The target is a bacterial YlxP-like protein.

Target sequence: MILAQAIIHLELPEVHTLKGRRSVINSLKDRLKAFNISVLDISGSYAKEADIALAWLAHDARQSAQIRQSVERVLERHFGEYLWDLEFEEL

Starting nanobody binder, numbered sequentially along the chain: EVQLVESGGGLVQPGRSLTLSCAASGFTGDISSAGWYRQAPGKQRELVAAIRDDGPTYADSVKGRFTISRDNAKNSIYLQMNSLRPEDTALYYCAALLRVVDYTFYWGQGTQVTVSS

Here is the predicted structure of the unmutated complex.
């Protein structure tokens, strides 16, 4: 059994309000619904940056890597207009 | 103080090449994720290239012409721009997430690229 956690860091240079950031974050959450992962908005007060915490369970390292790749694919396909980073850690 | 400093911009003719450099300083640790944005007059900033641990990605408008790379020993990010077009004229910004500082994005001041006869 693998317990994994990650943080998505998004740079949103053309977002000027917390409402605008919430719209981007909700779009991201919606696209991650297809996966068996916990998703939590942990963003601070600066509207041009978003931070999203992720956690998941997997049977083994291969399944955990497939989940990670699925998250990265969502980011590349649907959030590729933003600079992003996926901070990743297995427990 | 964390600083990102771009260099290598200039005036060039269409079809020519430029290499942009971005040097990061004022911190300990590595660049985690980085990219090049550009902003033409009257337009929003647009990410043209990004580089992460799993490699580079590009906007469709620059694929095959631009190459992003990094040198972690120098904390530097590069953008090789080939086959330049007038539409590539913009202020080019380096942005980076620094792994050990505060998980926030830092910006350079920009370097101007002008592609014109």
């Amino acid at each position: 059994m693998i317990l994994a956690q990650a943080i998505i860091h998004l740079e949103l240079p053309e977002v000027h309000t917390l409402k605008g950031r919430r719209s981007v974050i909700n779009s991201l959450k919606d696209r991650l619904k297809a996966f068996n992962i916990s998703v939590l908005d942990i963003s601070g007060s600066y509207a041009k940056e978003a931070d999203i915490a992720l956690a998941w369970l997997a049977h083994d390292a291969r399944q955990s890597a497939q989940i990670r790749q699925s998250v990265e694919r969502v980011l590349e396909r649907h959030f590729g207009e933003y600079l992003w980073d996926l901070e990743f850690e297995e427990l | 103080e964390v600083q990102l400093v771009e260099s290598g911009g200039g005036l060039v003719q269409p079809g020519r090449s430029l290499t942009l450099s971005c040097a990061a300083s004022g911190f300990t640790g590595d660049i985690s994720s980085a990219g090049w944005y550009r902003q033409a007059p009257g337009k929003q900033r647009e990410l043209v290239a990004a580089i992460r641990d799993d490699g580079p990605t590009y906007a469709d408008s620059v694929k095959g012409r631009f190459t992003i790379s990094r040198d972690n020993a120098k904390n530097s990010i590069y953008l090789q721009m080939n086959s330049l077009r007038p539409e590539d004229t913009a202020l080019y910004y380096c942005a980076a997430l620094l792994r050990v500082v505060d998980y926030t994005f830092y910006w350079g001041q920009g370097t101007q690229v002008t592609v014109s006869s």

All structures and outcomes described here are computed predictions, and none has been measured.

## Mutant 1

With p.Gly35Pro and p.Leu97Val in the binder, predicted binding is much weaker. In the starting design, Gly35 grazes target Leu83, and Leu97 rests against target His9 and Asp85. The mutant cannot be placed reliably on the target, possibly because proline distorts the binder's strand. The starting design remains the parent, which is replaced only when a mutant improves on it.

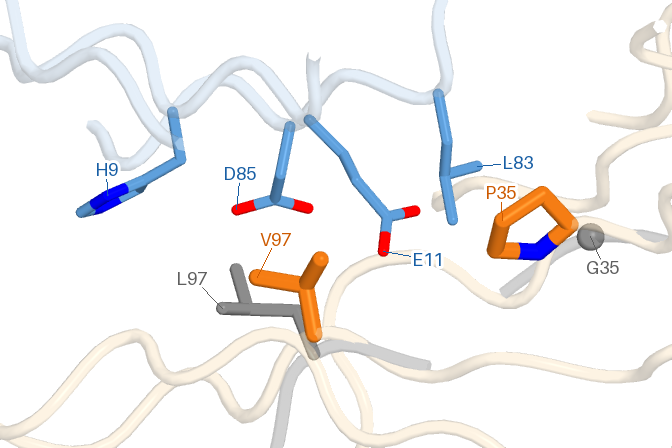
Substitutions p.Leu97Val and p.Gly35Pro overlaid on the parent's pose, with old side chains in gray, new ones in orange and target His9, Glu11, Leu83 and Asp85 in blue. Here and below, any dashes link polar atoms that lie close in one sampled model; a bond that most other predictions lack is treated as absent in the text.

## Mutant 2

The substitutions p.Ser32Lys and p.Leu97Gln weaken the modelled interaction. Lys32 turns the serine's hydrogen bond with target Asp85 into a salt bridge, while Gln97 keeps the leucine's contact with Asp85 but loses target His9. Binder Ser33 and Tyr37 also lose hydrogen bonds, to the target's Trp84 backbone and Glu11 respectively. The new charge pair apparently cannot offset these losses.

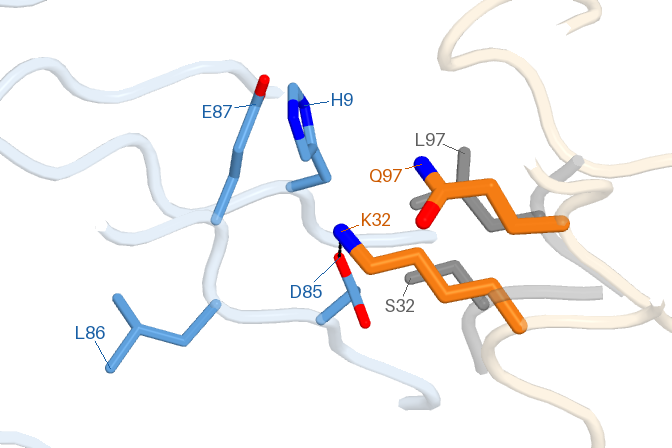
Substitutions p.Ser32Lys and p.Leu97Gln with target His9, Asp85, Leu86 and Glu87.

## Mutant 3

Combining p.Ser33Asn with p.Ala50Val makes predicted binding much weaker. The parent's Ser33 hydrogen-bonds to the backbone of target Trp84 and lies against Asp85, while its Ala50 just reaches target Leu83. Both replacements are bulkier and may crowd this stretch of the target, but the mutant has no dependable pose in which to check that.

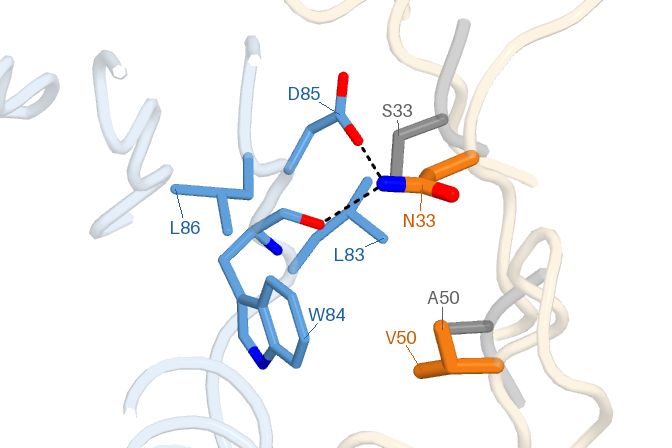
Substitutions p.Ser33Asn and p.Ala50Val with target Leu83, Trp84, Asp85 and Leu86.

## Mutant 4

For p.Ser33Asn, p.Thr104Gln and p.Phe105Pro together, the modelled interaction gets far weaker. Besides the Ser33 contacts, the parent hydrogen-bonds to target Glu49 through Thr104 and the backbone of Phe105, which also packs against target His9, Leu10, Glu11, Glu49 and Leu83. Proline has neither a backbone NH nor an aromatic ring, which may contribute to the lack of a well-defined complex.

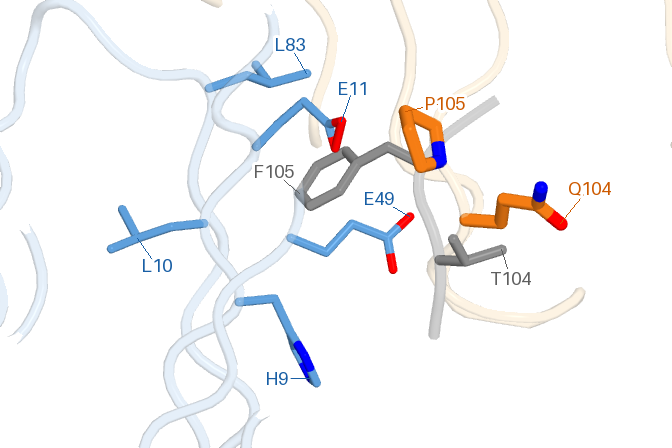
Substitutions p.Phe105Pro and p.Thr104Gln with target His9, Leu10, Glu11, Glu49 and Leu83.

## Mutant 5

The pair p.Arg52Ile and p.Phe105Ile gives much weaker predicted binding. In the parent, Arg52 lies against target Trp84 and hydrogen-bonds to its backbone. An isoleucine side chain cannot make that bond, and at binder position 105 it offers less surface than phenylalanine. Either change could explain why no reliable pose emerges.

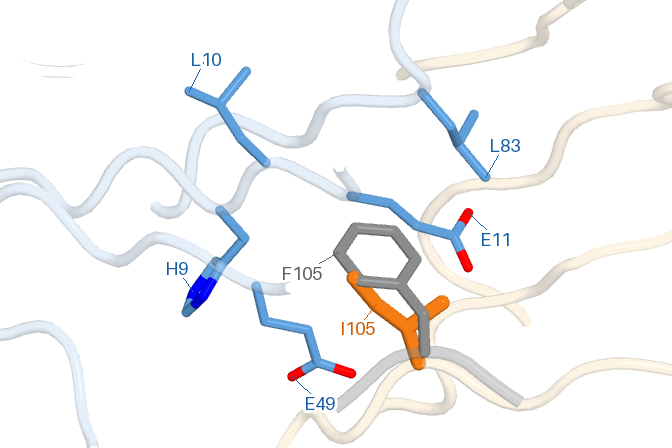
Substitution p.Phe105Ile overlaid on the parent's pose, with target His9, Leu10, Glu11, Glu49 and Leu83.

## Mutant 6

When p.Gly35Trp accompanies p.Phe105Val, predicted binding is far weaker. Tryptophan may not fit where the parent's glycine approaches target Leu83, and valine is probably too short to cover the phenylalanine's patch around target Glu11. The mutant's placement is too uncertain to confirm either idea.

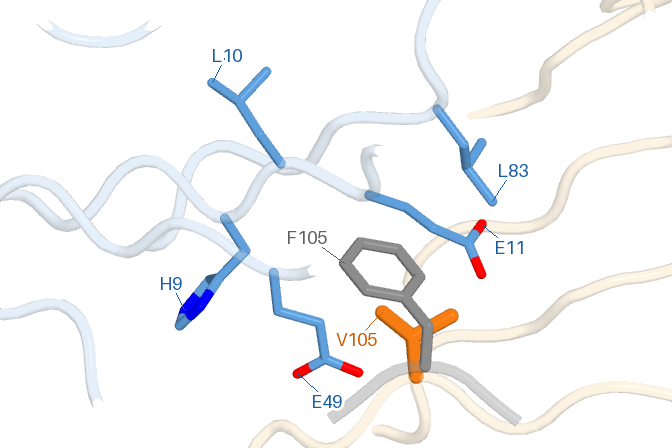
Substitution p.Phe105Val overlaid on the parent's pose, with target His9, Leu10, Glu11, Glu49 and Leu83.

## Mutant 7

With p.Gly55Arg and p.Tyr103Thr, the modelled interaction gets stronger. Arg55 forms a salt bridge with target Glu76, where glycine had no lasting contact. Thr103 still touches target His9 but gives up the tyrosine's packing and hydrogen bond with target Glu87.

Binder Arg99 now lies against Glu87 and pairs with target Asp85, which loses its bond to binder Ser32. Binder Arg52 adds a hydrogen bond to the backbone of target Tyr82. Better charge matching with this acidic surface is a plausible cause, and both substitutions pass into the new parent.

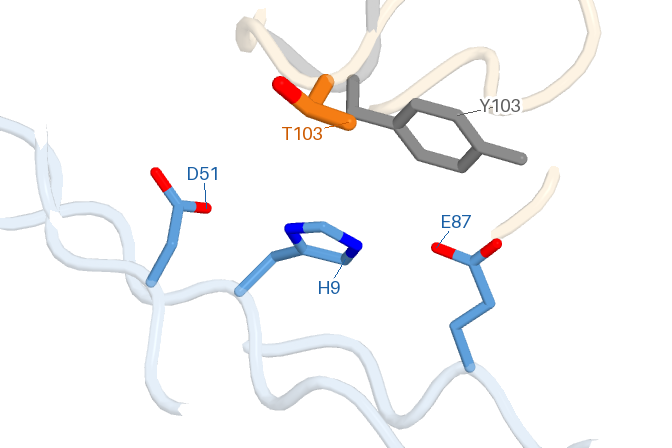
Substitution p.Tyr103Thr with target His9, Asp51 and Glu87.

## Mutant 8

Introducing p.Thr104His and p.Phe105Asn leaves predicted binding much weaker than in the new parent. Both positions keep their hydrogen bonds to target Glu49, but Asn105 lacks the phenylalanine's contacts with target His9, Leu10 and Leu83. Binder Leu47 also loses Leu83, although binder Leu97 gains it. The bonds to Glu49 thus seem insufficient when the surrounding nonpolar packing is disturbed.

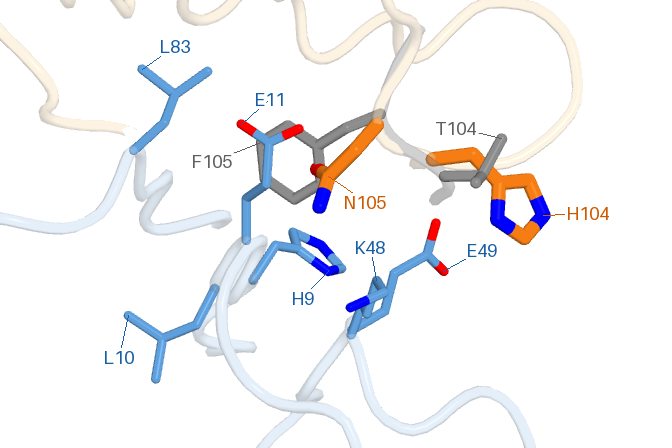
Substitutions p.Phe105Asn and p.Thr104His with target His9, Leu10, Glu11, Lys48, Glu49 and Leu83.

## Mutant 9

After p.Asp53Asn and p.Phe105Met, predicted binding is essentially unchanged. Asn53 gives up only a marginal contact with target Arg68. Met105 stays against target Glu11 and Leu83 while shedding the phenylalanine's other contacts, and binder Arg52 gains a salt bridge with target Glu72. A long nonpolar side chain may therefore do the essential work of the ring. Neither substitution is carried forward.

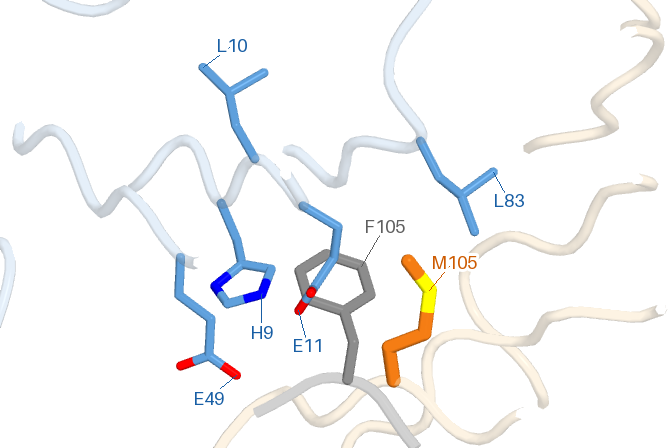
Substitution p.Phe105Met with target His9, Leu10, Glu11, Glu49 and Leu83.

## Mutant 10

The mutant carrying p.Arg99Lys and p.Thr104Asp has a weaker modelled interaction. The salt bridge from binder position 99 shifts from target Asp85 to Glu87. Asp104 replaces the threonine's hydrogen bond to target Glu49 with a nearby negative charge, which probably repels it. Binder Arg52 also trades its hydrogen bonds to the target backbone for salt bridges, so the effect may have several sources.

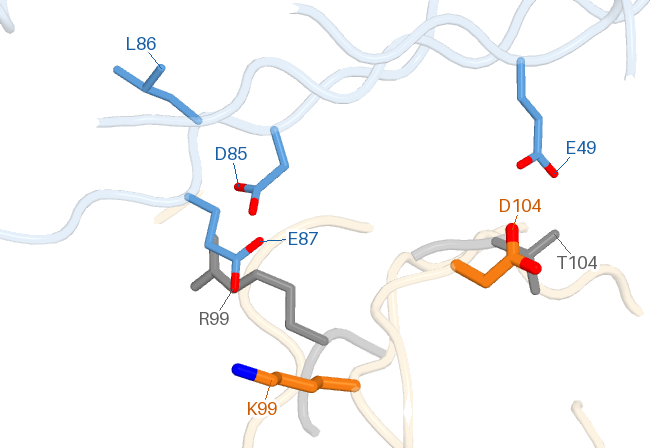
Substitutions p.Arg99Lys and p.Thr104Asp with target Glu49, Asp85, Leu86 and Glu87.

## Mutant 11

Together, p.Ser33Asn and p.Phe105Glu make predicted binding weaker. Asn33 retains the bond to the backbone of target Trp84 but loses the serine's hydrogen bond and packing with target Asp85. Glu105 no longer reaches target Leu83 and sets a carboxylate beside target Glu11, which loses its hydrogen bond to binder Trp107. Repulsion and reduced packing are both likely contributors.

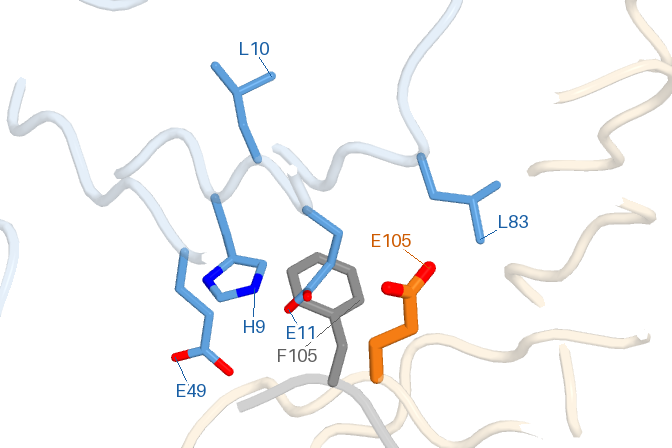
Substitution p.Phe105Glu with target His9, Leu10, Glu11, Glu49 and Leu83.

## Mutant 12

With p.Ser32His and p.Leu97Tyr, predicted binding is stronger. His32, like the parent's serine, only brushes target Asp85. Tyr97 keeps the leucine's contacts with target His9 and Asp85, extends to Leu83 and Trp84, and hydrogen-bonds to the target backbone at Leu10 and Glu11. Its ring and hydroxyl appear well suited to a site that mixes nonpolar surface with exposed backbone, although its effect is not tested alone.

Nearby, binder Phe105 withdraws from target His9 and Leu10, binder Thr104 loses its bond to target Glu49, and binder Thr103 gains one to target Glu87. This mutant becomes the parent.

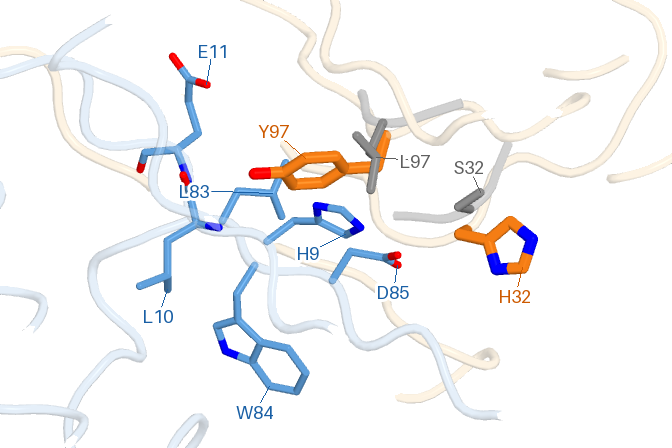
Substitutions p.Leu97Tyr and p.Ser32His with target His9, Leu10, Glu11, Leu83, Trp84 and Asp85.

## Mutant 13

The set p.Ser33Thr, p.Arg52Lys and p.Tyr97Leu weakens the modelled interaction. Thr33 still bonds to target Asp85, Lys52 still touches target Trp84, and Leu97 falls back to target His9 and Asp85. However, each loses the hydrogen bonding to the target backbone seen in the parent. This suggests that those bonds matter, without showing which matters most.

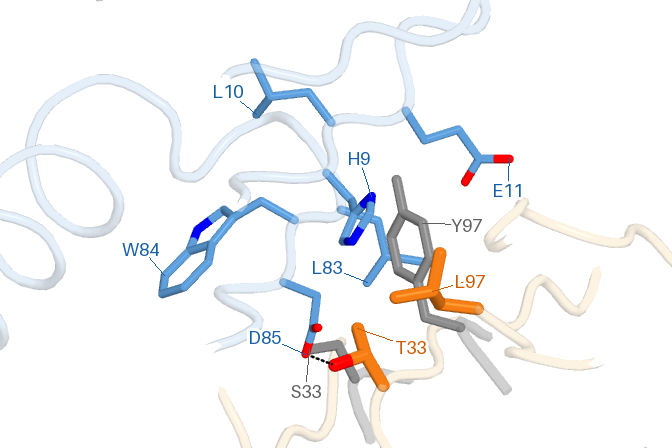
Substitutions p.Tyr97Leu and p.Ser33Thr with target His9, Leu10, Glu11, Leu83, Trp84 and Asp85.

## Mutant 14

Pairing p.His32Arg with p.Phe105Ser results in weaker predicted binding. Arg32 reaches further than histidine, forming a salt bridge with target Asp85 and touching Glu87, but binder Arg99 loses those same contacts. Ser105 hydrogen-bonds to target Glu11 in place of the phenylalanine's packing against Glu11 and Leu83, and binder Tyr97 loses its bond to the backbone of target Leu10. A small polar side chain may be poor compensation for the ring.

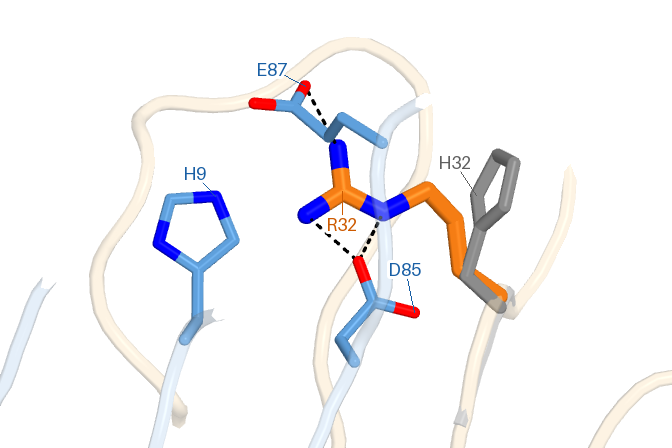
Substitution p.His32Arg with target His9, Asp85 and Glu87.

## Mutant 15

With p.His32Arg, p.Thr57Ser and p.Phe105Ser, the modelled interaction is again weaker than the parent's. Arg32 pairs with target Asp85 and Ser105 exchanges packing for a bond to target Glu11, as in the preceding mutant. Binder position 57 makes no persistent target contact as threonine or serine, consistent with its failure to rescue the combination.

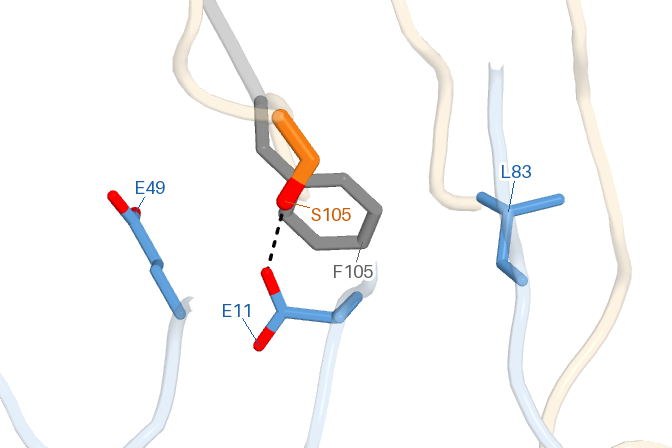
Substitution p.Phe105Ser with target Glu11, Glu49 and Leu83.

## Mutant 16

The substitutions p.Tyr97Ser and p.Arg99Ser make predicted binding far weaker. Ser97 offers only a hydrogen bond to target Asp85 in place of the tyrosine's broad packing and backbone bonds. Ser99 does not engage the target, whereas the parent's arginine forms salt bridges with Asp85 and Glu87. Losing packing and charge pairing at once probably accounts for the size of the effect.

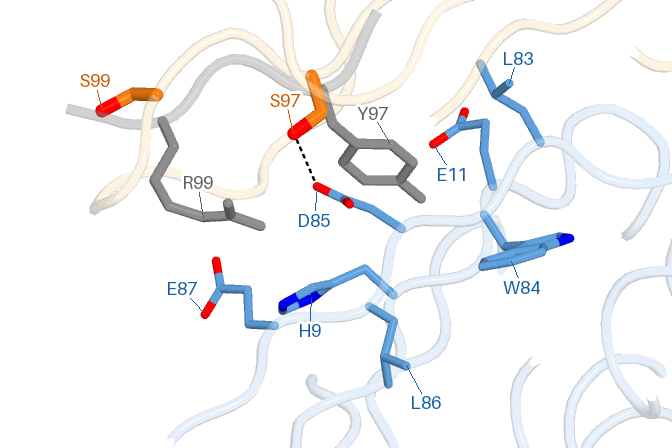
Substitutions p.Tyr97Ser and p.Arg99Ser with target His9, Glu11 and Leu83 through Glu87.

## Mutant 17

When p.Arg55Ser and p.Ala96Val are introduced, the modelled interaction gets weaker. Ser55 hardly reaches target Glu76, so the arginine's salt bridge is gone. Val96, like alanine, only skims target Leu83, but neighbouring binder Tyr97 loses its bonds to the backbone of target Leu10 and Glu11. The missing charge pair, a displaced tyrosine or both could be responsible.

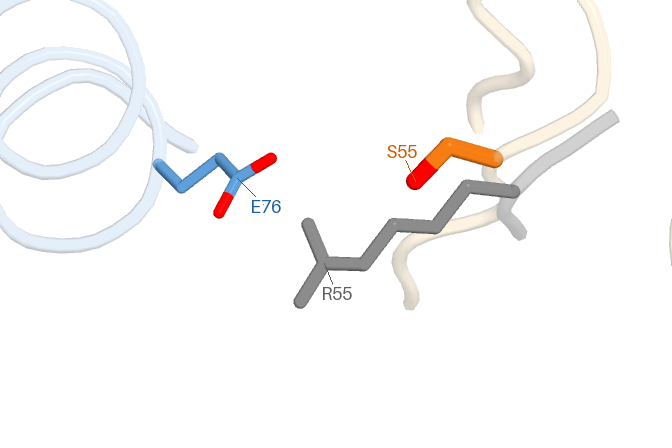
Substitution p.Arg55Ser with target Glu76.

## Mutant 18

For p.His32Arg, p.Arg99Lys and p.Asp102Ser together, predicted binding is stronger. Where histidine only grazed target Asp85, Arg32 forms a salt bridge with it, lies against target Glu87 and hydrogen-bonds to the backbone of target Leu86. Lys99 gives up Asp85 but keeps the salt bridge to Glu87, and the backbone of binder Ser33 gains a bond to Asp85.

Arg32 and Lys99 each appeared earlier in mutants with weaker predicted binding, alongside Ser105 and Asp104 respectively. Here they may benefit from dividing the target's acids between them while binder Thr104 and Phe105 remain in place. Binder position 102 has no stable contact before or after, though removing its negative charge may suit the acidic surface. All three substitutions are kept.

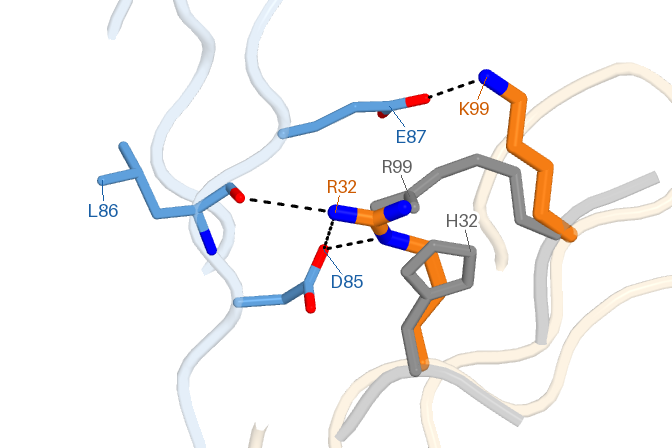
Substitutions p.His32Arg and p.Arg99Lys with target Asp85, Leu86 and Glu87.

## Final design

Mutant 18 is the best design overall, with the sequence: EVQLVESGGGLVQPGRSLTLSCAASGFTGDIRSAGWYRQAPGKQRELVAAIRDDRPTYADSVKGRFTISRDNAKNSIYLQMNSLRPEDTALYYCAAYLKVVSTTFYWGQGTQVTVSS

Relative to the starting nanobody, it carries p.Ser32Arg, p.Gly55Arg, p.Leu97Tyr, p.Arg99Lys, p.Asp102Ser and p.Tyr103Thr. Its predicted binding is much stronger, and its interface is modelled with confidence.

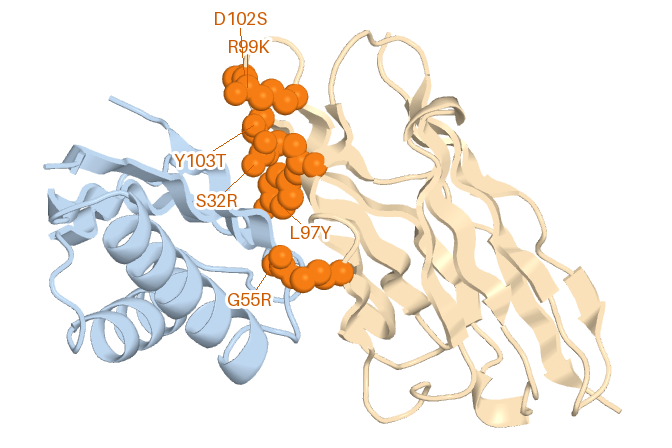
The whole final complex, with the target in pale blue, the binder in pale orange and side chains that differ from the start as orange spheres.

## What the predictions favor

The predictions favor a binder that packs around target His9, Glu11 and Leu83 and hydrogen-bonds to the nearby backbone. Because every mutant combines substitutions, the preferences at single positions are inferences. In the binder, tyrosine at 97 supplies both packing and backbone bonds, while position 105 appears to need a large nonpolar side chain, either phenylalanine or, in the one setting tried, methionine. Binder Ser33 and Arg52 hold the target backbone at Trp84, with Arg52 also reaching Tyr82. The binder's framework residues Tyr37, Gln44, Arg45, Leu47 and Trp107 cover the target loops at Pro13, Glu14 and Glu81 to Leu83, but were never varied.

Around this core, the predictions favor long, positively charged side chains facing separate acids: binder Arg32 with target Asp85, binder Lys99 with target Glu87, and binder Arg55 with target Glu76. Threonine at binder position 103 suffices to contact target His9 and Glu87. An added salt bridge does not appear to make up for lost core packing.

The changes to avoid in the binder are acidic residues at 104 or 105, small, polar or beta-branched residues or proline at 105, and shorter side chains at 97. Mutants that enlarge Ser33, Gly35 or Ala50, or replace Arg52, also all have weaker predicted binding, so the predictions favor leaving those residues as they are.